The target is an antibiotic biosynthesis monooxygenase from Hyphomicrobiales.

Target sequence: MIYVIATVHIHPGKRADFLEAARSVIAHTVKEEGCLSYDLTSSITEPNAFVFVERWASRDALAAHFDTPHLQEWRRVSADYVVDRKVEVIHPEKVEDL

Starting antibody Fv, with heavy (HC) and light (LC) chains each numbered sequentially: VH: QVQLQQPGAELVKPGASVKLSCKASGYTFTKYSMNWVKQRPGQGLEWIGNVLPKNGEANYNEKFKNKATLTVDTSSSTAYMQLSSLTSDDSAFYYCVRMYIMTFEYWGQGTLVTVSA VL: EIVMTQAAPSVPVTPGESVSISCRSSKSLLPDYDGYYVNWFLQRPGQSPQLLIYRASNRFSGVPDRFSGSGSETAFTLRTSRVEAEDVGVYYCMQSDQVPYTFGSGTKLELK

In silico complex, binder last:
């Protein structure tokens, strides 16, 4: 099991367009084999900053996600809205419930 | 030992259709997308589209959405591209290409389609 | 769509020379965690293209270490040191950052 944290900054005034496109890719991605969760969050102090918080069963599941037509369409549509992004793949040592 | 086997040539008449095959071996067919590329002399290389064998989901270059139809047969590990309403502009080499993480790793040898007037 | 431009249609070379082939995208590509999605291919006469470099700078398995790739954003370069006779052919860059995937027009490496 792995986490992916994708931090995305959006051009001012493109927030609504970005969120509309994001709903589509989320709806398709949650159906993929090995997708455990796929959530988009927004920063309350940075109105143009968003974070995808993803959990994948394996690195292979994440690799398959990259080659799906819905992700490739997402990359095409969202390219005009995104200023920059930083994507991190996290291999946790341990996940504990509190 | 990934191999993508394509027929060497197809001779077809204008206005007809042709269905090109790409038989995959040496890997799990359903785990990788299959892409198709056109090459004409002097025109370079053009991406036609791709298909995900697991569910048949496809994406097309707008230039080819009314020309090409991409399908798969998972039981035979074979990808297909049907080209319709053939004209002389469709005379070209057509390659199948296996993609992994947005990278065209392995190419078939290509099928030369000749549309004879 | 993103246009990939290879400004030089051909480069004449003498065996043993170093050569660089340039490719420029019409839009700034955004890096992912794995780098920039630019691929370089060699097509030898009578053959299908073969992958040399993936994600702008990584050599594919079996590719000689005289080949290297570099670049960022809009400007990408393939370099081969000490050109050999088997390096003759047409070199293509391709972006796979966004569909439709697009290729450069090719740069032919020719022996003088």
């Amino acid at each position: 099991m792995i986490y992916v944290i994708a931090t995305v900054h959006i051009h001012p005034g493109k927030r609504a367009d970005f969120l509309e496109a994001a709903r589509s890719v989320i709806a398709h991605t949650v159906k993929e084999e090995g997708c455990l969760s796929y959530d988009l969050t927004s920063s309350i102090t940075e109105p143009n900053a968003f974070v995808f918080v993803e959990r994948w069963a394996s690195r292979d599941a994440l690799a398959a996600h990259f080659d799906t037509p819905h992700l490739q369409e997402w990359r095409r549509v969202s390219a005009d809205y995104v200023v920059d992004r930083k994507v991190e793949v996290i291999h946790p040592e341990k996940v504990e419930d509190l | 030992q990934v191999q993508l086997q394509q027929p060497g040539a197809e001779l077809v008449k204008p206005g007809a259709s042709v269905k090109l095959s790409c038989k995959a071996s040496g890997y799990t067919f359903t785990k990788y997308s299959m892409n198709w590329v056109k090459q004409r002399p002097g025109q370079g290389l053009e991406w036609i589209g791709n298909v995900l064998p697991k569910n048949g989901e496809a994406n097309y270059n707008e230039k080819f959405k009314n020309k090409a139809t991409l399908t798969v047969d998972t039981s035979s590990s074979t990808a297909y591209m049907q080209l319709s309403s053939l004209t002389s502009d469709d005379s070209a080499f057509y390659y199948c290409v296996r993609m992994y993480i947005m990278t065209f790793e392995y190419w078939g040898q290509g099928t030369l389609v000749t549309v004879s007037a | 769509e993103i246009v990939m431009t290879q400004a030089a249609p051909s480069v004449p070379v003498t065996p043993g020379e170093s050569v660089s082939i340039s490719c420029r995208s019409s839009k700034s590509l955004l890096p992912d965690y794995d780098g920039y999605y630019v691929n370089w291919f060699l097509q030898r006469p009578g053959q299908s293209p073969q992958l040399l470099i993936y994600r702008a700078s990584n050599r594919f398995s079996g590719v000689p270490d005289r080949f290297s790739g570099s670049g960022s954003e809009t400007a990408f370069t393939l370099r081969t040191s000490r050109v050999e006779a088997e390096d003759v052919g047409v070199y293509y860059c391709m972006q796979s950052d966004q569909v439709p995937y697009t290729f450069g027009s090719g740069t032919k490496l020719e022996l003088k």

All structures and binding changes here come from a computational model that scores predicted interfaces, not from measurements.

## Round 1: Loops on both chains

What happens when HC L52Y, HC K54S and LC Q98V enter the starting design, our first reference? HC L52 rests on the target's T68 and P69, HC K54 forms a salt bridge with its E33, and LC Q98 lies against its R76.

The result is a much poorer predicted binder. The model cannot place it reliably, so contacts offer no explanation.

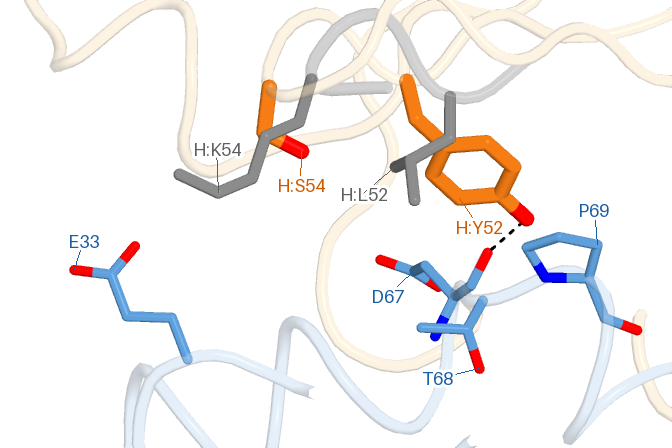
HC L52Y and K54S near target E33, T68 and P69, with old side chains gray, new ones orange and target residues blue. In every panel, a dashed line is a polar contact in that particular model; the text follows the consensus of the predictions, so the two can differ.

## Round 2: A hydroxyl and a charge

How do LC Y33F and D97N fare together? LC Y33 hydrogen-bonds to target R59 and touches F66, V87 and V89, while LC D97 salt-bridges target R75.

The predicted effect is strongly negative. Phenylalanine keeps the nonpolar contacts but loses the hydrogen bond, and asparagine still hydrogen-bonds to R75 but has no charge. Either loss could be responsible.

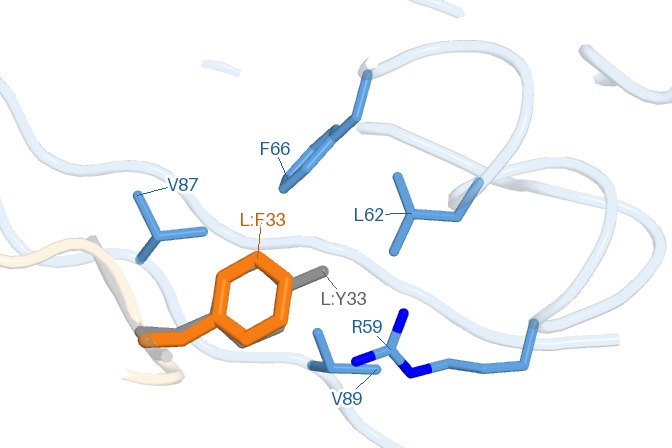
LC Y33F beside target R59, F66, V87 and V89.

## Round 3: Isoleucine for tyrosine

What does LC Y33I do alone, replacing the tyrosine that spans target R59, F66, V87 and V89?

It gives a poorer predicted binder. Isoleucine touches target V87, E88 and V89 but leaves R59 and F66, which suggests that a flat ring suits this spot better than a short, branched side chain.

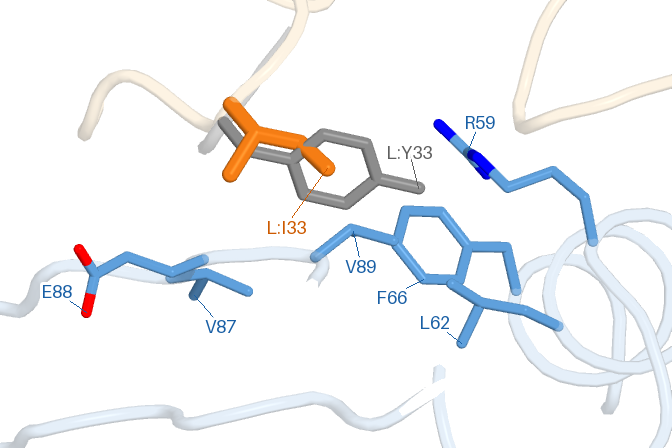
LC Y33I among target R59, F66, V87, E88 and V89.

## Round 4: Nonpolar swaps

What about HC M102L with LC V99I? HC M102 touches target R75 and hydrogen-bonds to D67 through its own backbone, and LC V99 sits against target Q72 and R76.

The predicted effect is about neutral. Leucine loses the backbone bond but meets target F66 as well as R75, perhaps an even trade. Isoleucine keeps valine's partners.

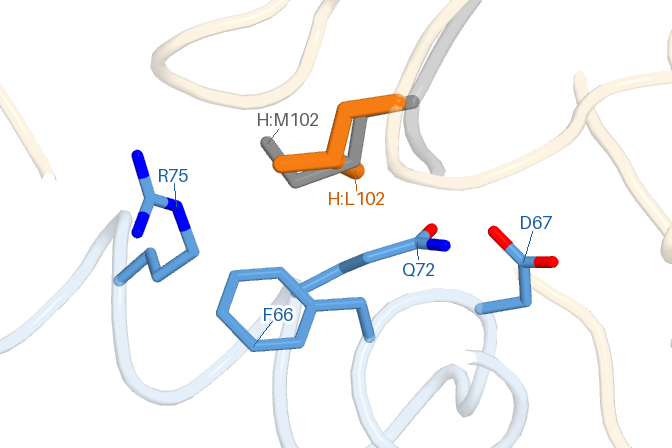
HC M102L near target F66, D67 and R75.

## Round 5: The light chain's tyrosines

What follows from LC Y33Q, Y37D and Y101L? LC Y33 covers the target patch around R59 and F66, LC Y37 grazes target F66 and R75, and LC Y101 hydrogen-bonds to target Q72.

This is a far poorer predicted binder, with no dependable docking arrangement. Removing so much aromatic surface may be the cause, but the changes cannot be separated.

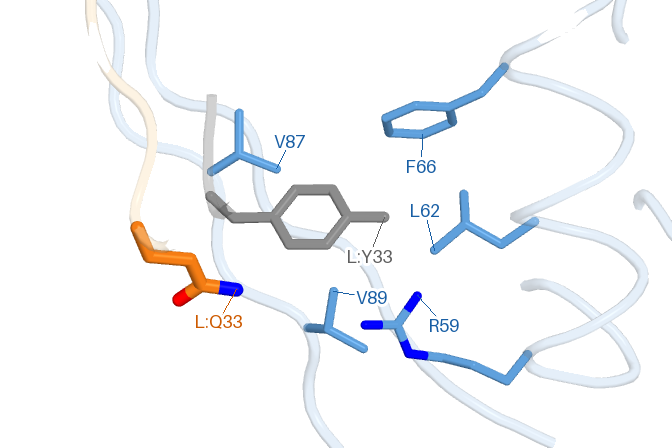
LC Y33Q, laid onto the earlier design's pose, near target R59, F66, V87 and V89.

## Round 6: Threonine in CDR-H3

How does HC I101T play out? The isoleucine nestles against target A63 and F66, and its backbone hydrogen-bonds to D67.

The predicted effect is negative. Threonine keeps A63 and the backbone bond but loses F66, although HC M102 and LC Y37 now meet that ring. A smaller, more polar side chain probably covers this nonpolar patch less well.

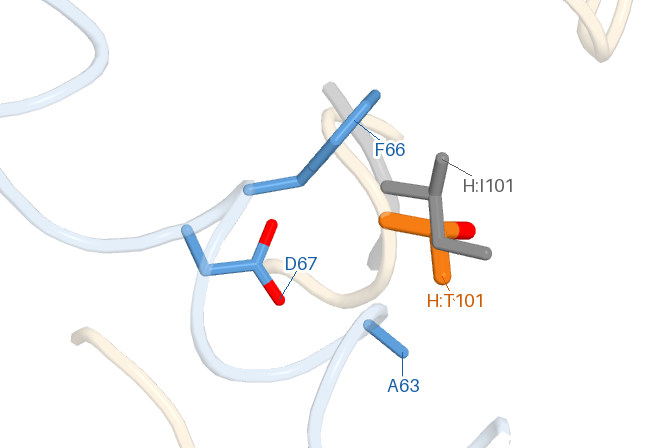
HC I101T beside target A63, F66 and D67.

## Round 7: Glutamine in CDR-L1

What comes of LC L30Q, which replaces a leucine leaning on target V82?

The variant is a better predicted binder and becomes the reference. The V82 contact goes, and the backbone of LC Q30 hydrogen-bonds to target R75. In this design LC Q30 also bonds to target R85, and LC D32 salt-bridges that arginine. A polar side chain seems to help the loop settle among these positive charges.

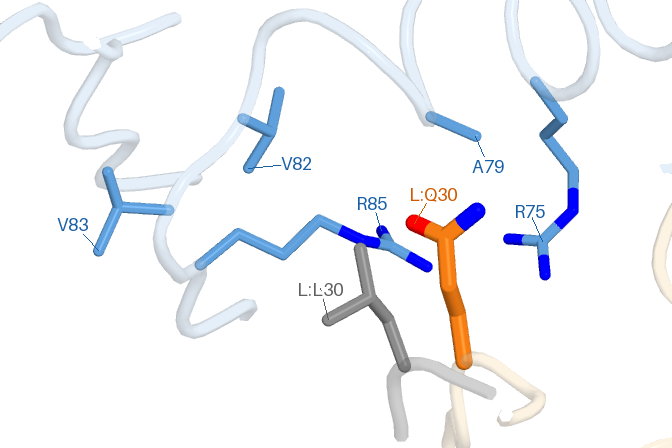
LC L30Q near target R75, V82 and R85.

## Round 8: A hydroxyl in CDR-H3

What does HC Y100F do at a position whose ring contacts target A63?

It makes a poorer predicted binder. The A63 contact survives, so local packing does not explain the result. Elsewhere, LC Q30 loses its backbone bond to target R75 and LC D32 its salt bridge to R85, hinting at a shifted fit.

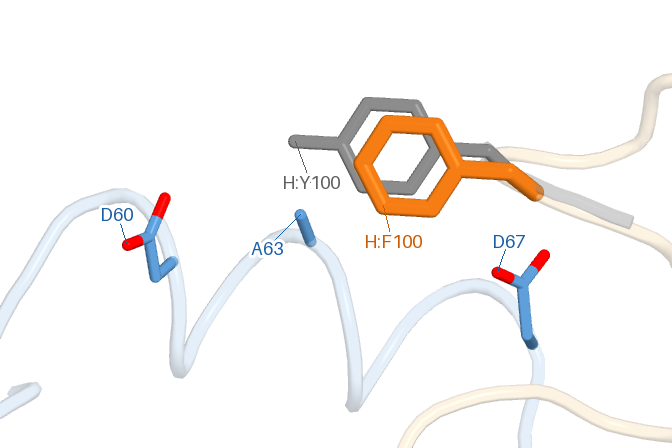
HC Y100F near target D60, A63 and D67.

## Round 9: A pair of phenylalanines

How do LC Y33F and Y37F perform together? In the current reference, LC Y33 touches target F66 and no longer bonds to R59, while LC Y37 lies along target R75.

The predicted effect is positive, and this design takes over as the reference. Both rings keep their partners, so the contacts show no obvious gain. Shedding hydroxyls that make no bond to the target may lower the cost of burial, though neither change is tested alone.

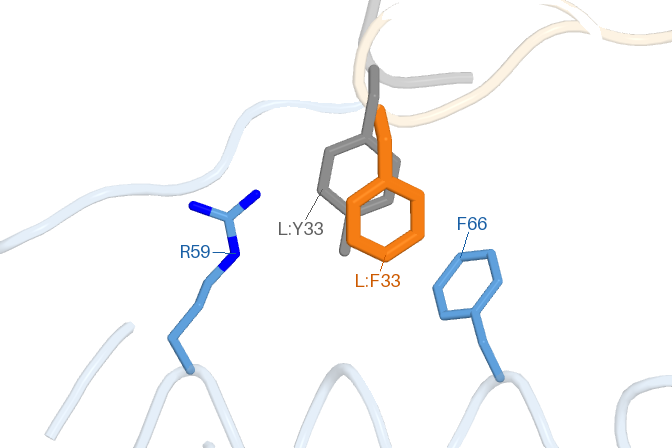
LC Y33F with target R59 and F66.

## Round 10: Amides and a leucine

Where do HC K54N, LC D32N and LC F37L lead? HC K54 pairs with target E33, LC D32 touches target F66 and salt-bridges R75 and R85, and LC F37 rests against R75.

They yield a poorer predicted binder. HC N54 loses hold of the target, both new LC residues only brush R75, and LC Q30's backbone bond to it disappears. A looser grip on the arginines is a plausible cause.

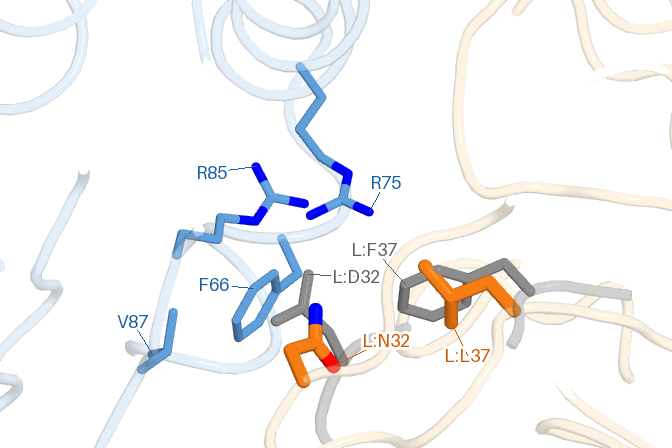
LC D32N and F37L near target F66, R75 and R85.

## Round 11: Leucine in CDR-H2

What is the effect of HC N59L, where asparagine sits against target P69?

The design is neither a better nor a poorer predicted binder. Leucine keeps P69 and also reaches target Q72, but the added contact apparently counts for little.

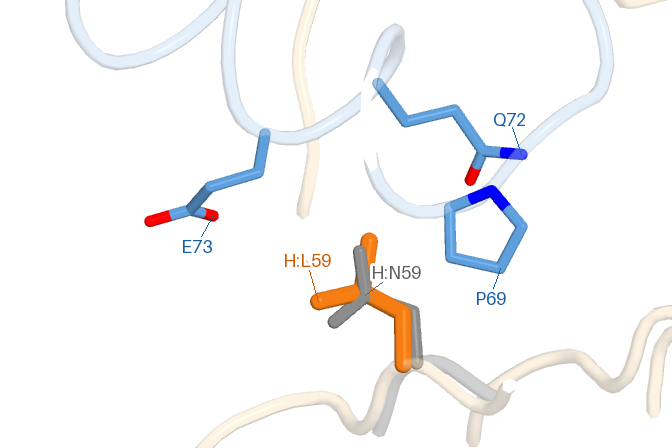
HC N59L beside target P69 and Q72.

## Round 12: Larger nonpolar side chains

How does the interface take HC L52F and LC V99L? HC L52 contacts target T68 and P69, and LC V99 contacts target Q72 and R76.

The predicted effect is sharply negative. Both keep their partners, and the phenylalanine adds target D67, but HC M99 loses D67 and LC D32 loses its bridge to R85. Crowding at HC 52 would also fit the tyrosine in round 1, though neither ring is tried alone.

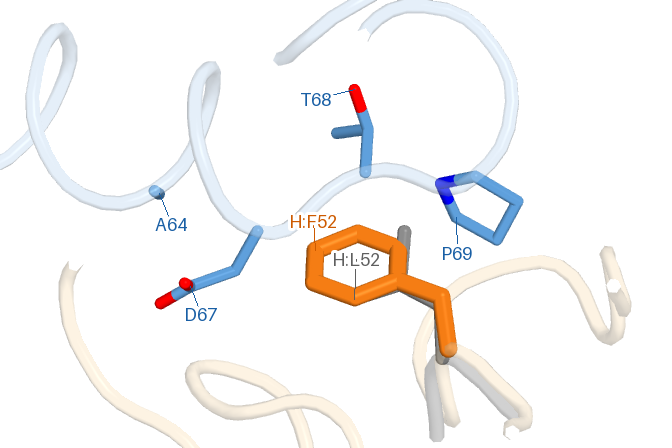
HC L52F near target D67, T68 and P69.

## Round 13: Positive charges

What do HC S33R and E57K bring? HC S33 skims target D67, while HC E57 lies against target P69 and H70 and hydrogen-bonds to the histidine's backbone and side chain.

The pair makes a much poorer predicted binder. Arginine bonds to the backbone of D67, but lysine makes no lasting contact, and HC L52 comes away from T68 and P69. Losing the glutamate's bonds, or accommodating the bulky arginine, could explain it.

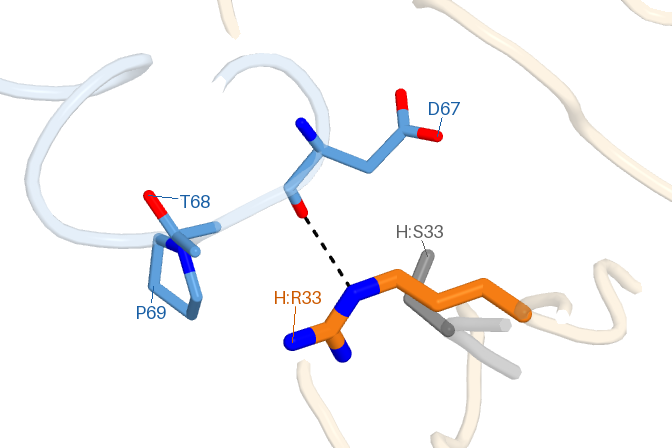
HC S33R beside target D67, T68 and P69.

## Round 14: Prolines and an asparagine

What happens with HC S33N, K54P and Y100P? The old residues respectively graze target D67, salt-bridge E33 and touch A63.

The predicted effect is heavily negative, and the model finds no trustworthy placement. Proline restricts the backbone and may distort these loops, but no contacts are available to check that.

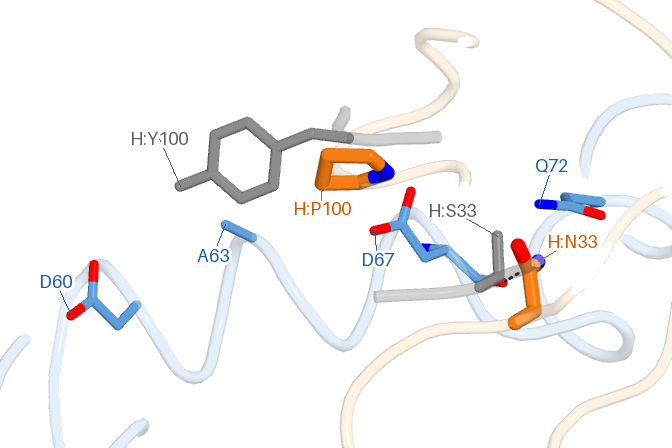
HC S33N and Y100P near target D60, A63 and D67.

## Round 15: The lysine on its own

What does HC K54N do by itself, at the lysine that salt-bridges target E33?

The predicted effect is negligible, even though asparagine makes no stable target contact. The bridge looks dispensable, which points to the LC changes as the likelier problem in round 10.

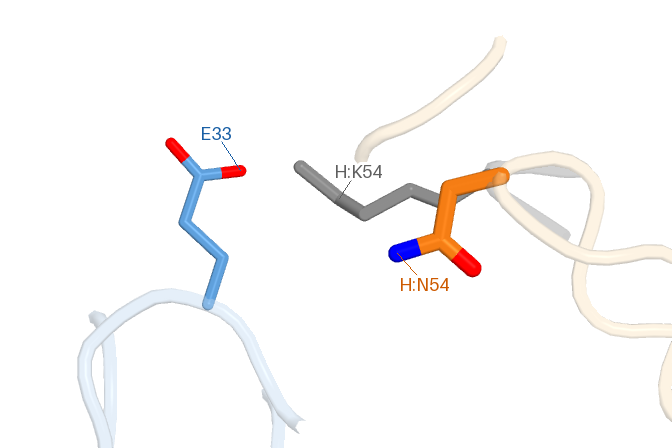
HC K54N and target E33.

## Round 16: Glutamine in CDR-L3

How does LC D97Q fare? The aspartate holds target R75 through both a salt bridge and a backbone hydrogen bond.

This change alone gives a far poorer predicted binder. The backbone bond stays, but the salt bridge goes, as do LC Q30's bonds to target R75 and R85. Together with round 2, this suggests that the negative charge anchors R75.

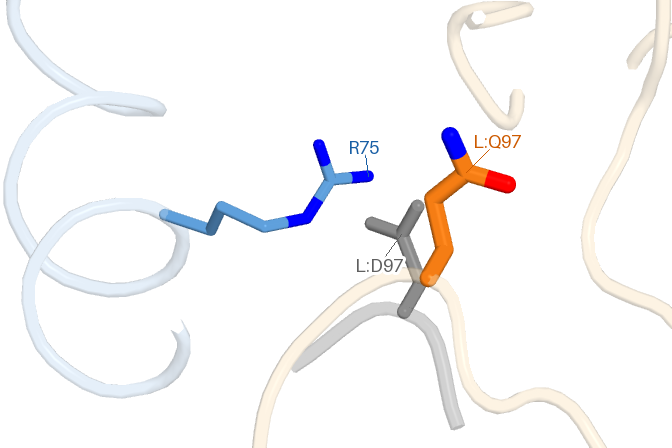
LC D97Q facing target R75.

## Round 17: Moving the rings

What results from LC F33L, F37V and D97F? LC F33 touches target F66, LC F37 lies against target R75, and LC D97 pairs with that arginine's charge.

The predicted effect is strongly negative. Leucine keeps F66, but valine drifts out of contact and the new phenylalanine only grazes R75. New bonds from HC Y100 to target D60 and from LC D34 to target R59 apparently cannot make up for releasing the arginine.

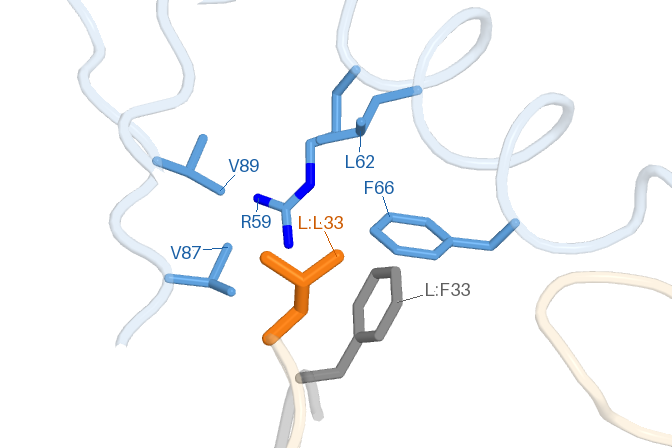
LC F33L near target R59, F66, V87 and V89.

## Round 18: Across the heavy chain loops

What do HC S33V, A58R and M102T do together? HC S33 and A58 lightly brush target D67 and P69 respectively. HC M102 touches target F66 and R75, with its backbone bonded to D67.

They make a better predicted binder, which becomes the reference. Valine sits against D67, arginine still only skims P69, and threonine gives up R75 but keeps F66 and the backbone bond. HC N59 gains a hydrogen bond to the backbone of target P69, while HC L52 leaves T68. A snugger fit around D67 and P69 may be the reason, but no single change can take the credit.

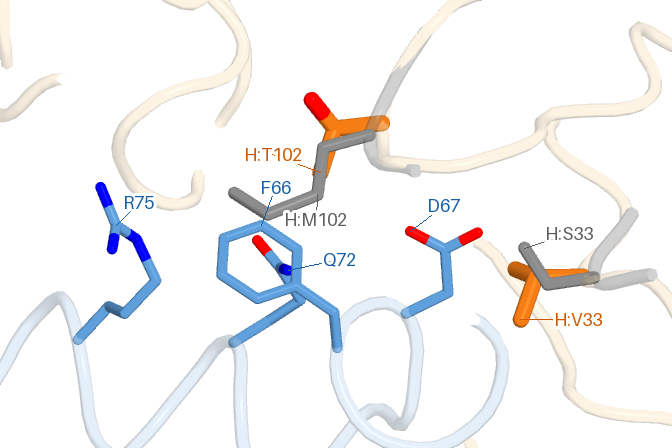
HC M102T and S33V near target F66, D67 and R75.

## What this target wants

The best design overall carries HC S33V, A58R and M102T with LC L30Q, Y33F and Y37F. It is a far better predicted binder than the start, with a confidently modelled interface.

Final sequence: VH: QVQLQQPGAELVKPGASVKLSCKASGYTFTKYVMNWVKQRPGQGLEWIGNVLPKNGERNYNEKFKNKATLTVDTSSSTAYMQLSSLTSDDSAFYYCVRMYITTFEYWGQGTLVTVSA VL: EIVMTQAAPSVPVTPGESVSISCRSSKSLQPDFDGYFVNWFLQRPGQSPQLLIYRASNRFSGVPDRFSGSGSETAFTLRTSRVEAEDVGVYYCMQSDQVPYTFGSGTKLELK

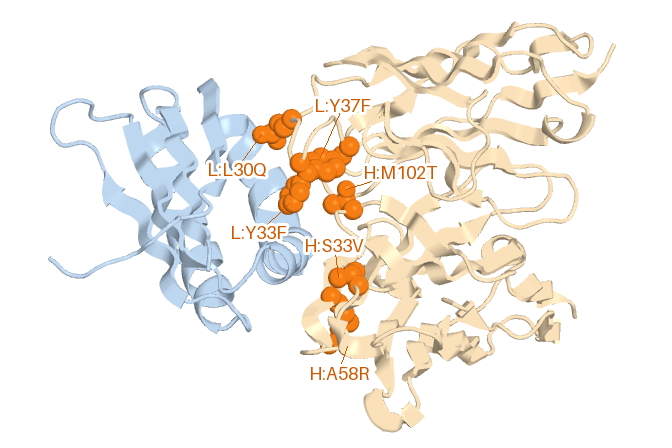
The final complex, with the target pale blue, the binder pale orange and side chains that differ from the start as orange spheres.

The predictions favor acidic and polar partners for the target's R75 and R85: aspartate at LC 97 above all, supported by aspartate at LC 32 and glutamine at LC 30. Around target A63 and F66 they favor aromatic and nonpolar cover, with phenylalanines at LC 33 and 37, tyrosine at HC 100 and isoleucine at HC 101.

Along target D67 to H70, the favored design has backbone hydrogen bonds from HC 101 and 102, compact nonpolar residues at HC 33 and 52, and glutamate at HC 57. The salt bridge from HC 54 to target E33 appears optional.

The predictions argue most clearly against removing the charge at LC 97, and also against isoleucine at LC 33, phenylalanine at HC 100 and threonine at HC 101. Rings at HC 52, lysine at HC 57 and loop prolines deserve caution too, though they were tried only alongside other changes.